# Reading a binding site on a Chloroflexota response regulator domain

A phenylalanine on a loop, beside a proline and next to a helix bearing greasy side chains, was the landmark of this site. It belonged to our target, a response regulatory domain-containing protein from Chloroflexota. Facing it was a helical minibinder of 64 residues.

Target sequence: MVYFDGDIDHISTDPVRILLIEDDGSTADIIQVAMRSLGFPYKLDVAYSAEEGLQLWRYQPYNLLLTDYNLRGMTGLAVIQQLQSEGMNGPIVFFTAYDGVDVRRAAKQLGVSAYITKPFFVDQFVKTVRGLLPTQADEYGA

Starting binder: PSFAEELIISLIEFLRDLNPEIAREYAREAKELIENTSDDKELAQKAHEVFKKYFRKWVRLENQ

The predicted pose of the binder on its target:
């Protein structure tokens, strides 16, 4: 274990990076405000379309995907499948107003980490996200 | 409490952390929804739409 002058090397301070794909601006804003209570450093990028979400993910890595099902042009399930074919392997929160056996089965087959129906409890959404991220204590040697 | 009533309570609490006056305004309108909507799924959807209205009001106040 080697330190520079100063304590920079013992700190991994890169925030957890989260991508939200949500084309309803009010819902995206609600989630952005709610995420202030996450309890540790994070960066949340918002894509307002499936295409923008795909572009953002391809450009830089994320630790967590949050996606709505009903996106203009393609479903959130199709986005997940596409990203997984490109090597994504992290937690996924999938939220939908369209709750049905086929949607649940497809989400389960893709390995979605949490399936949330709309309307959702804002505090439970944040608790779910918090539980799916690596603990900051683990990253700092707890 | 029903699913919609639990949702309403949680939305009031969320708004209260942002702005207590807005939370009170939402709660008054939500009470009217509870009194006038018998179907729980319909109540949940209406309560969420009214919540979005008051959330947007809060956003506008924060941007003053």
């Amino acid at each position: 274990m080697v330190y520079f002058d100063g304590d920079i090397d013992h700190i991994s301070t890169d925030p957890v990076r989260i991508l939200l794909i949500e084309d309803d601006g009010s819902t995206a804003d609600i989630i952005q405000v709610a995420m202030r209570s996450l309890g540790f450093p994070y960066k949340l990028d918002v894509a307002y379309s499936a295409e923008e979400g795909l572009q953002l993910w391809r450009y830089q890595p994320y630790n967590l995907l949050l996606t709505d099902y009903n996106l203009r042009g393609m479903t959130g399930l199709a986005v997940i499948q596409q990203l997984q074919s490109e090597g994504m392997n992290g937690p996924i929160v999938f939220f939908t107003a369209y709750d049905g056996v086929d949607v649940r089965r497809a989400a389960k087959q893709l390995g979605v980490s949490a399936y949330i129906t709309k309307p959702f409890f804002v505090d439970q959404f944040v608790k779910t996200v918090r539980g799916l991220l690596p603990t900051q204590a683990d990253e700092y040697g707890a | 409490p029903s699913f919609a009533e639990e949702l309403i309570i949680s939305l009031i609490e969320f708004l209260r952390d942002l702005n207590p006056e807005i939370a009170r305004e939402y709660a008054r309108e939500a009470k009217e929804l509870i009194e006038n909507t018998s179907d729980d799924k319909e109540l949940a959807q209406k309560a969420h739409e009214v919540f979005k209205k008051y959330f947007r009001k809060w956003v506008r106040l924060e941007n003053q």

All the structures and outcomes here were predicted by computation, and none was tested at the bench.

That landmark was the target's Phe121, which shared its loop with Pro119 and Phe120. The neighboring target helix offered nonpolar Ile30, Val33 and Ala34, flanked by polar Ser26, Asp29 and Arg36, with Asp24 just before it. The binder met this surface with its first and third helices. Each mutant was made from the best design up to that point, which we will call the reference, and compared with it.

## 1. Glu6Trp

The predicted effect of Glu6Trp on binding, judged against the starting design, was a large reduction. Glu6, in the binder's first helix, had rested against the target's Phe121. Tryptophan might seem a natural partner for that ring, but the mutant could not be placed reliably on the target. Perhaps the rigid indole fitted poorly where a flexible chain had been. The starting design remained the reference.

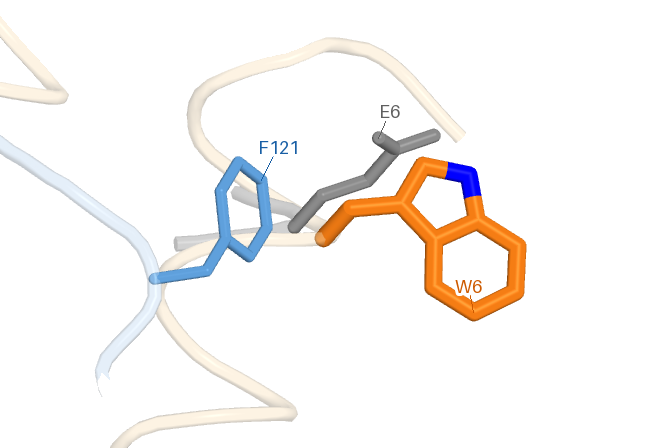
Glu6Trp beside target Phe121, with the old side chain in gray, the new one in orange and the target's residues in blue. Each close-up shows one of several predicted models, with close polar atoms joined by dashes; the discussion ignores those that don't recur across predictions.

## 2. Glu6Arg/Phe55Val

It seemed from the predictions that Glu6Arg/Phe55Val bound far more strongly than the reference. Arg6 kept the contact with the target's Phe121, and arginine is well suited to lying against an aromatic ring. In the third helix, Val55 retained the contacts Phe55 had made with the target's Asp29 and Ile30 but gave up Val33.

Meanwhile, the binder's Phe51 reached Val122, its Lys52 reached Ser26 and its Trp58 reached Arg36. The smaller valine may have let the helix settle closer, although neither mutation was tried alone, so we could not divide the credit. Both were carried forward.

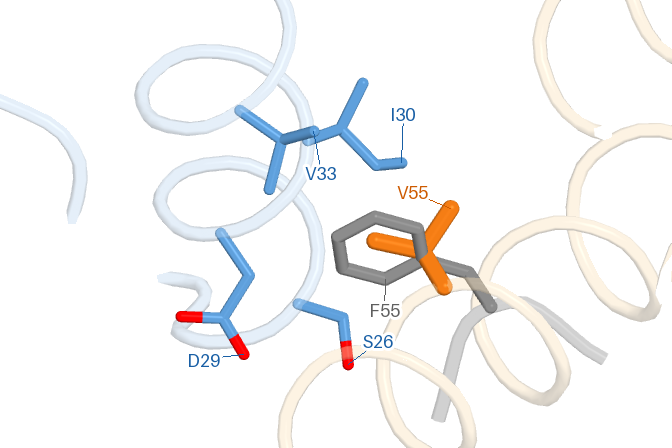
Phe55Val with target residues Ser26, Asp29, Ile30 and Val33.

## 3. Phe51Met

With Phe51Met engineered into the binder, the target was expected to find it a looser partner. Phe51, in the third helix, had spanned the target's Ile30 and Val122. Methionine held on to Ile30 but lost Val122, suggesting that a slender hydrophobic chain covered this patch less well than a flat ring. We kept phenylalanine.

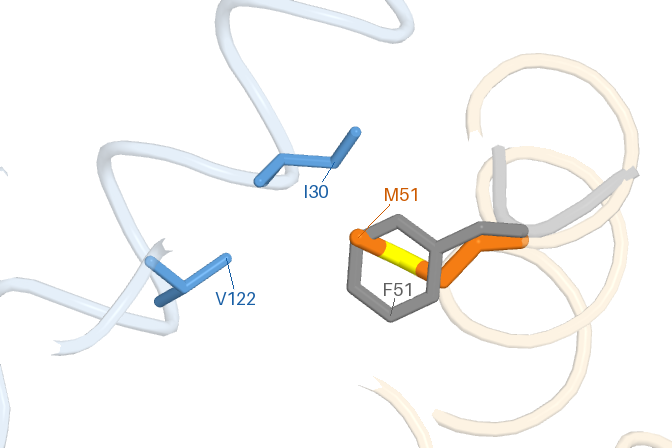
Phe51Met with target residues Ile30 and Val122.

## 4. Phe51Trp

When Phe51Trp was introduced, modelled binding weakened sharply. The ring that had touched the target's Ile30 and Val122 became a larger one, and no trustworthy arrangement of the complex emerged. A reasonable inference was that the space could not take an indole. The reference stood.

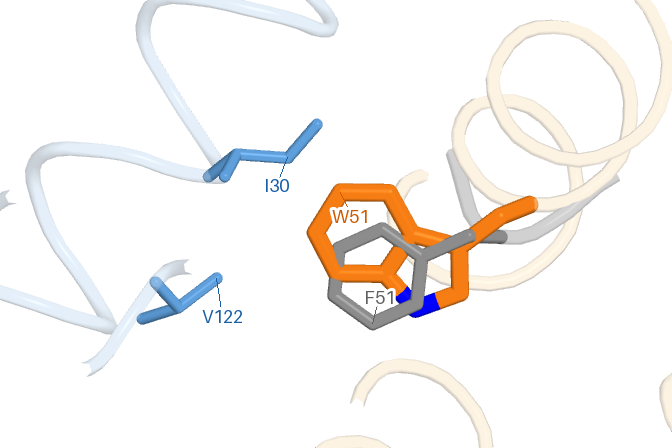
Phe51Trp with target residues Ile30 and Val122.

## 5. Lys52His

For predicted affinity, Lys52His was strongly detrimental. The binder's Lys52 had formed a salt bridge with the target's Asp24 while touching Ser26 and Ile30. Histidine kept those two neighbors, hydrogen-bonded to Ser26 and added Thr27, but the salt bridge was gone. The binder's Val55 also shifted from Asp29 to Val33. Short and mostly uncharged, histidine probably could not replace lysine's long reach to the acid, and the mutation was dropped.

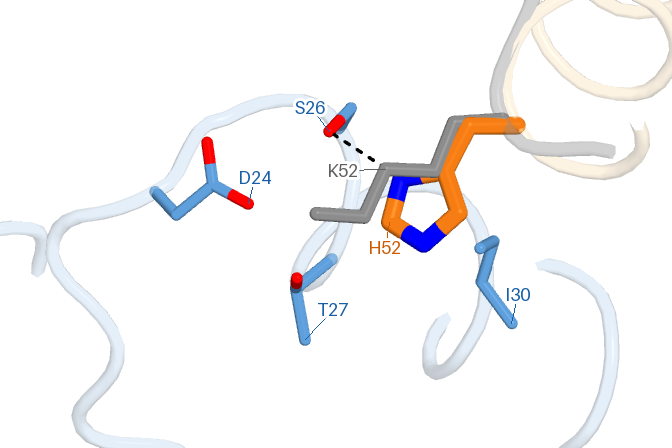
Lys52His with target residues Asp24, Ser26, Thr27 and Ile30.

## 6. Phe51Arg

The computed effect of Phe51Arg on binding was a steep decline. The mutant had no dependable placement on the target, so its contacts could not be read. Burying a charge where phenylalanine had met the target's Ile30 and Val122 would likely have been costly. Phe51 stayed.

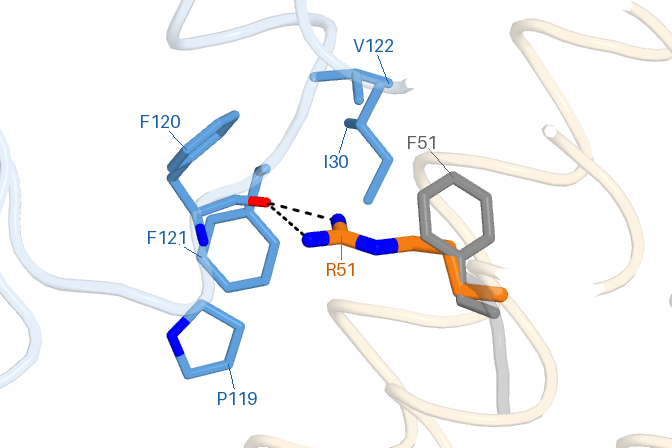
Phe51Arg with target residues Ile30, Pro119, Phe120, Phe121 and Val122.

## 7. His48Leu

The His48Leu mutant appeared in the predictions to bind much less strongly than the reference. His48, in the third helix, had lain against the target's Pro119; with leucine, the position of the binder became uncertain. Flat rings often stack well on proline, and a branched aliphatic chain may have been a poor substitute despite being more hydrophobic. The reference was unchanged.

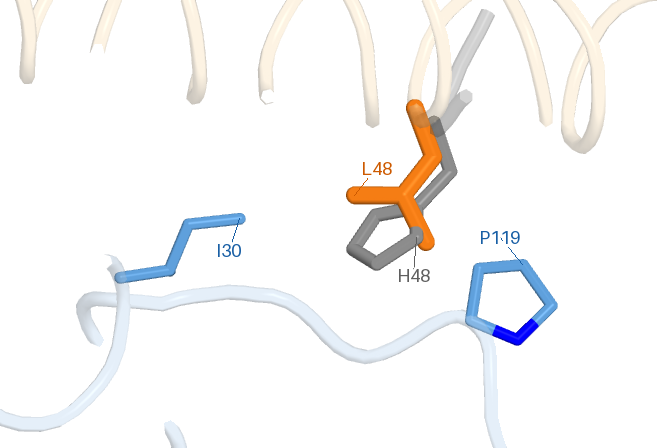
His48Leu with target residues Ile30 and Pro119.

## 8. Phe51Gln/Lys52Arg

Given Phe51Gln/Lys52Arg, the target was predicted to find the binder a far looser partner. No convincing complex was obtained. Glutamine replaced the ring facing the target's Ile30 and Val122 with a polar amide, while arginine preserved the charge opposite Asp24 but altered its shape. Earlier results at position 51 made glutamine a plausible culprit, yet this pair could not tell us how arginine would have fared alone. Neither was kept.

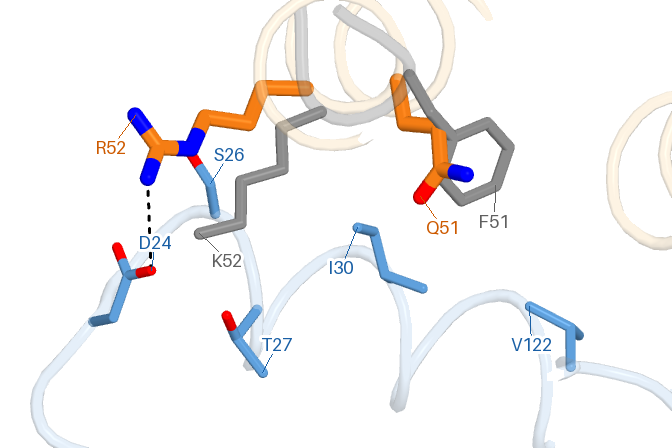
Phe51Gln/Lys52Arg with target residues Asp24, Ser26, Thr27, Ile30 and Val122.

## 9. Leu18Trp

Once Leu18Trp was introduced, binding was expected to weaken greatly. Leu18, in the binder's first helix, had touched the target's Val33, a natural pairing of aliphatic side chains. With tryptophan the binding geometry could no longer be trusted. Crowding was one possible cause, though we had no contacts to confirm it. Leucine was retained.

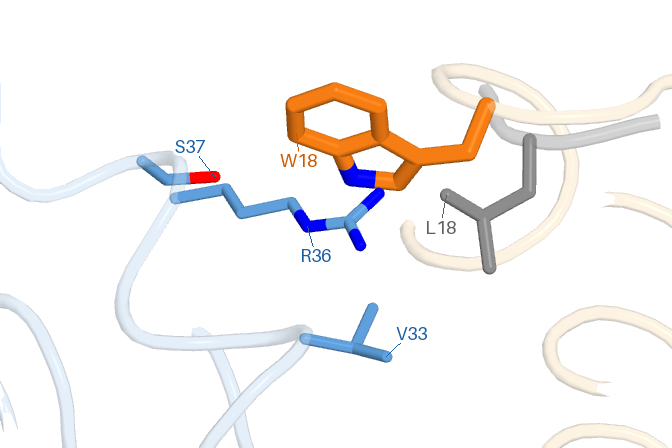
Leu18Trp with target residues Val33, Arg36 and Ser37.

## 10. Trp58Phe

In its computed effect on affinity, Trp58Phe was beneficial. Trp58, toward the end of the third helix, had touched the target's Val33 and Arg36. Phenylalanine kept only Val33, but the binder's Glu62 now formed a salt bridge with Arg36, and its Val59 met Asp29. Trimming the ring may have freed the arginine for a charged partner while keeping the valine covered. This mutant became the reference.

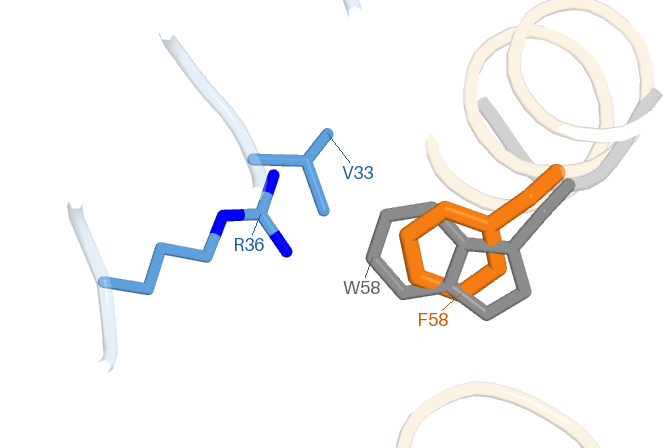
Trp58Phe with target residues Val33 and Arg36.

## 11. Lys52Ser

Judged against this reference, the predicted effect of Lys52Ser on binding was a reduction. Serine still touched the target's Ile30, but lost both Ser26 and the salt bridge to Asp24. Elsewhere, the binder's Val55 gained Val33 and its Val59 lost Asp29. As with histidine, the missing charge pair offered the simplest explanation, and lysine stayed.

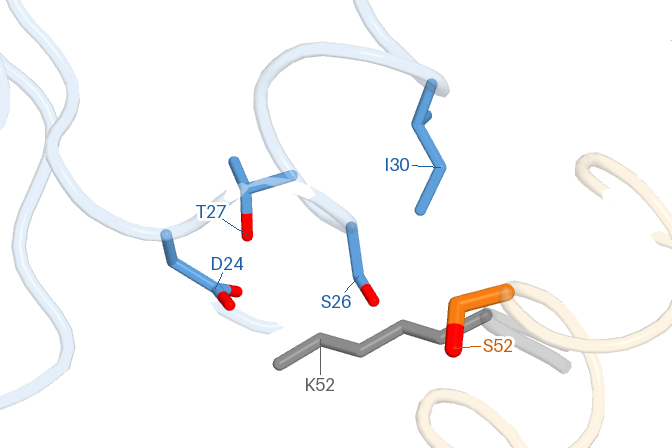
Lys52Ser with target residues Asp24, Ser26, Thr27 and Ile30.

## 12. Phe51Tyr

It seemed that Phe51Tyr, as modelled, bound far less strongly than the reference. Tyrosine touched the target's Ile30 and Val122 just as phenylalanine had, so the contacts did not explain the drop. Its hydroxyl may have been unwelcome in snug, nonpolar surroundings. Again we kept phenylalanine.

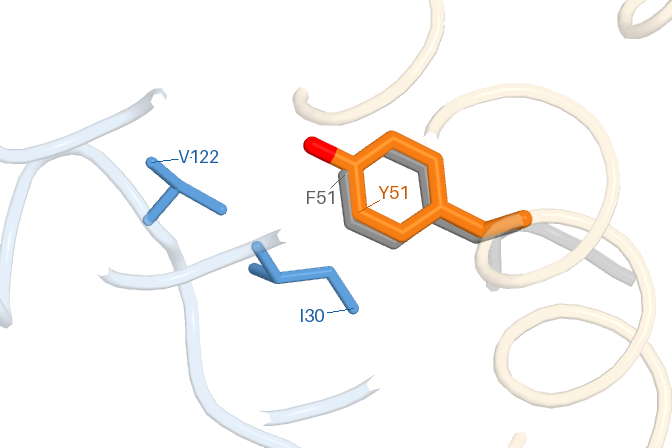
Phe51Tyr with target residues Ile30 and Val122.

## 13. Leu7Met

With Leu7Met in place, the target was expected to find the binder an essentially unchanged partner. Leu7, in the first helix, had sat against the target's Pro119 and Phe121. Methionine kept both and reached Phe120 as well, without evident benefit. Either hydrophobic chain apparently served, and the reference kept leucine.

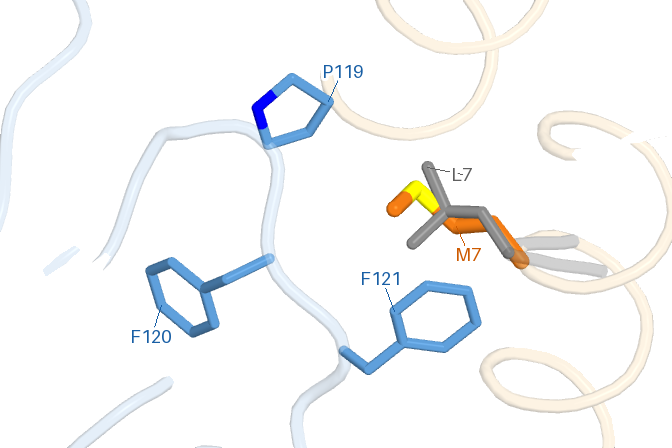
Leu7Met with target residues Pro119, Phe120 and Phe121.

## 14. His48Trp

When His48Trp was introduced, predicted binding improved. Histidine had contacted only the target's Pro119, whereas tryptophan also reached Ile30 and Phe120, linking the target's loop to its helix. Together with the leucine result, this suggested that the position favored a flat ring and had room for a broad one. Trp48 joined the reference.

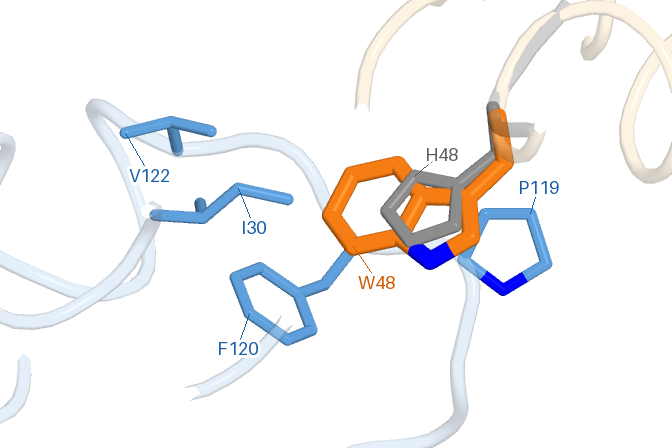
His48Trp with target residues Ile30, Pro119, Phe120 and Val122.

## 15. Glu62Asp

From Glu62Asp, no real effect on affinity was expected. Near the binder's C-terminus, aspartate made the same salt bridge to the target's Arg36 as glutamate had. The long, flexible arginine could presumably accommodate the shorter acid. Glutamate remained.

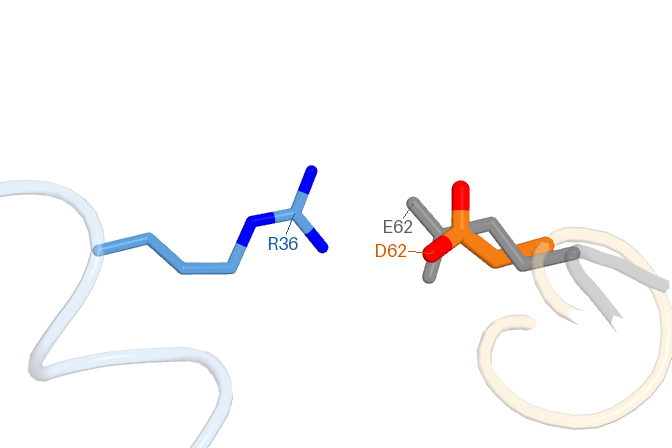
Glu62Asp with target residue Arg36.

## 16. Arg28Lys/Phe58Tyr

The modelled effect of Arg28Lys/Phe58Tyr on binding was roughly neutral. Position 28, in the binder's second helix, made no lasting contact with the target as either residue. Tyr58 met the target's Val33 as phenylalanine had. A hydroxyl thus seemed tolerable here, unlike at position 51, although it was tried only within this pair. Neither mutation was carried forward.

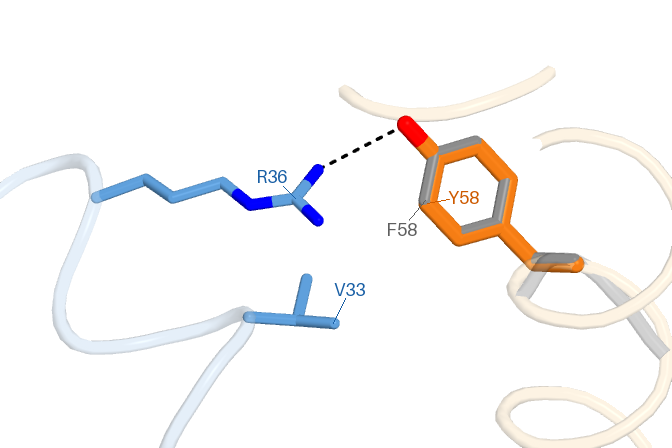
Phe58Tyr with target residues Val33 and Arg36.

## What this target wanted

The best design overall carried Glu6Arg/His48Trp/Phe55Val/Trp58Phe. It was predicted to bind far better than the starting design, with a confidently modelled interface.

Final binder: PSFAERLIISLIEFLRDLNPEIAREYAREAKELIENTSDDKELAQKAWEVFKKYVRKFVRLENQ

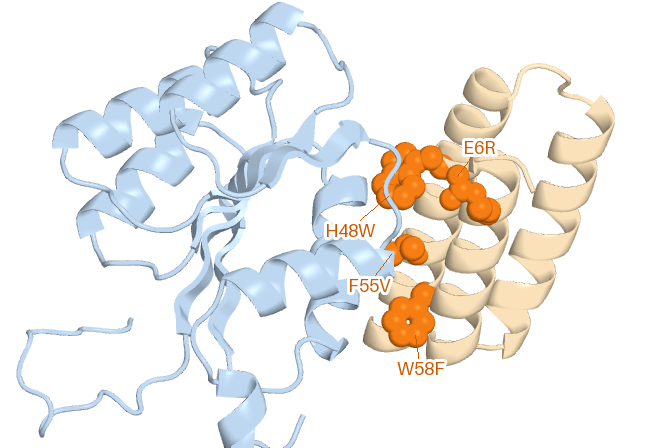
The whole final complex, with the target in pale blue, the binder in pale orange and the side chains that differ from the start as orange spheres.

The predictions favored a closely fitted hydrophobic center. Binder position 51 wanted phenylalanine against the target's Ile30 and Val122, and position 48 did best with tryptophan across Ile30, Pro119 and Phe120. Leucine or methionine served at position 7, beside Pro119 and Phe121. The target's Val33 was well covered by binder Leu18 and by a single aromatic ring at 58. Arginine at 6 and valine at 55 were favored as a pair.

Around that center, the predictions favored complementary charges: lysine at 52 for the target's Asp24, and either acid at 62 for its Arg36. The binder's Arg56 paired with Asp29 and hydrogen-bonded to Ser26 and the backbone of Gly25. Its Phe3 and Ser10 lay against Phe121, and its Phe14 against Val33, Ala34 and Val122. Those four binder residues were never varied, so their preferences remained open.

The predictions argued against tryptophan at 6, 18 or 51, leucine at 48, and short replacements for Lys52 that gave up its salt bridge. Above all, they favored leaving Phe51 alone, since slimmer, larger and more polar substitutes all fared worse.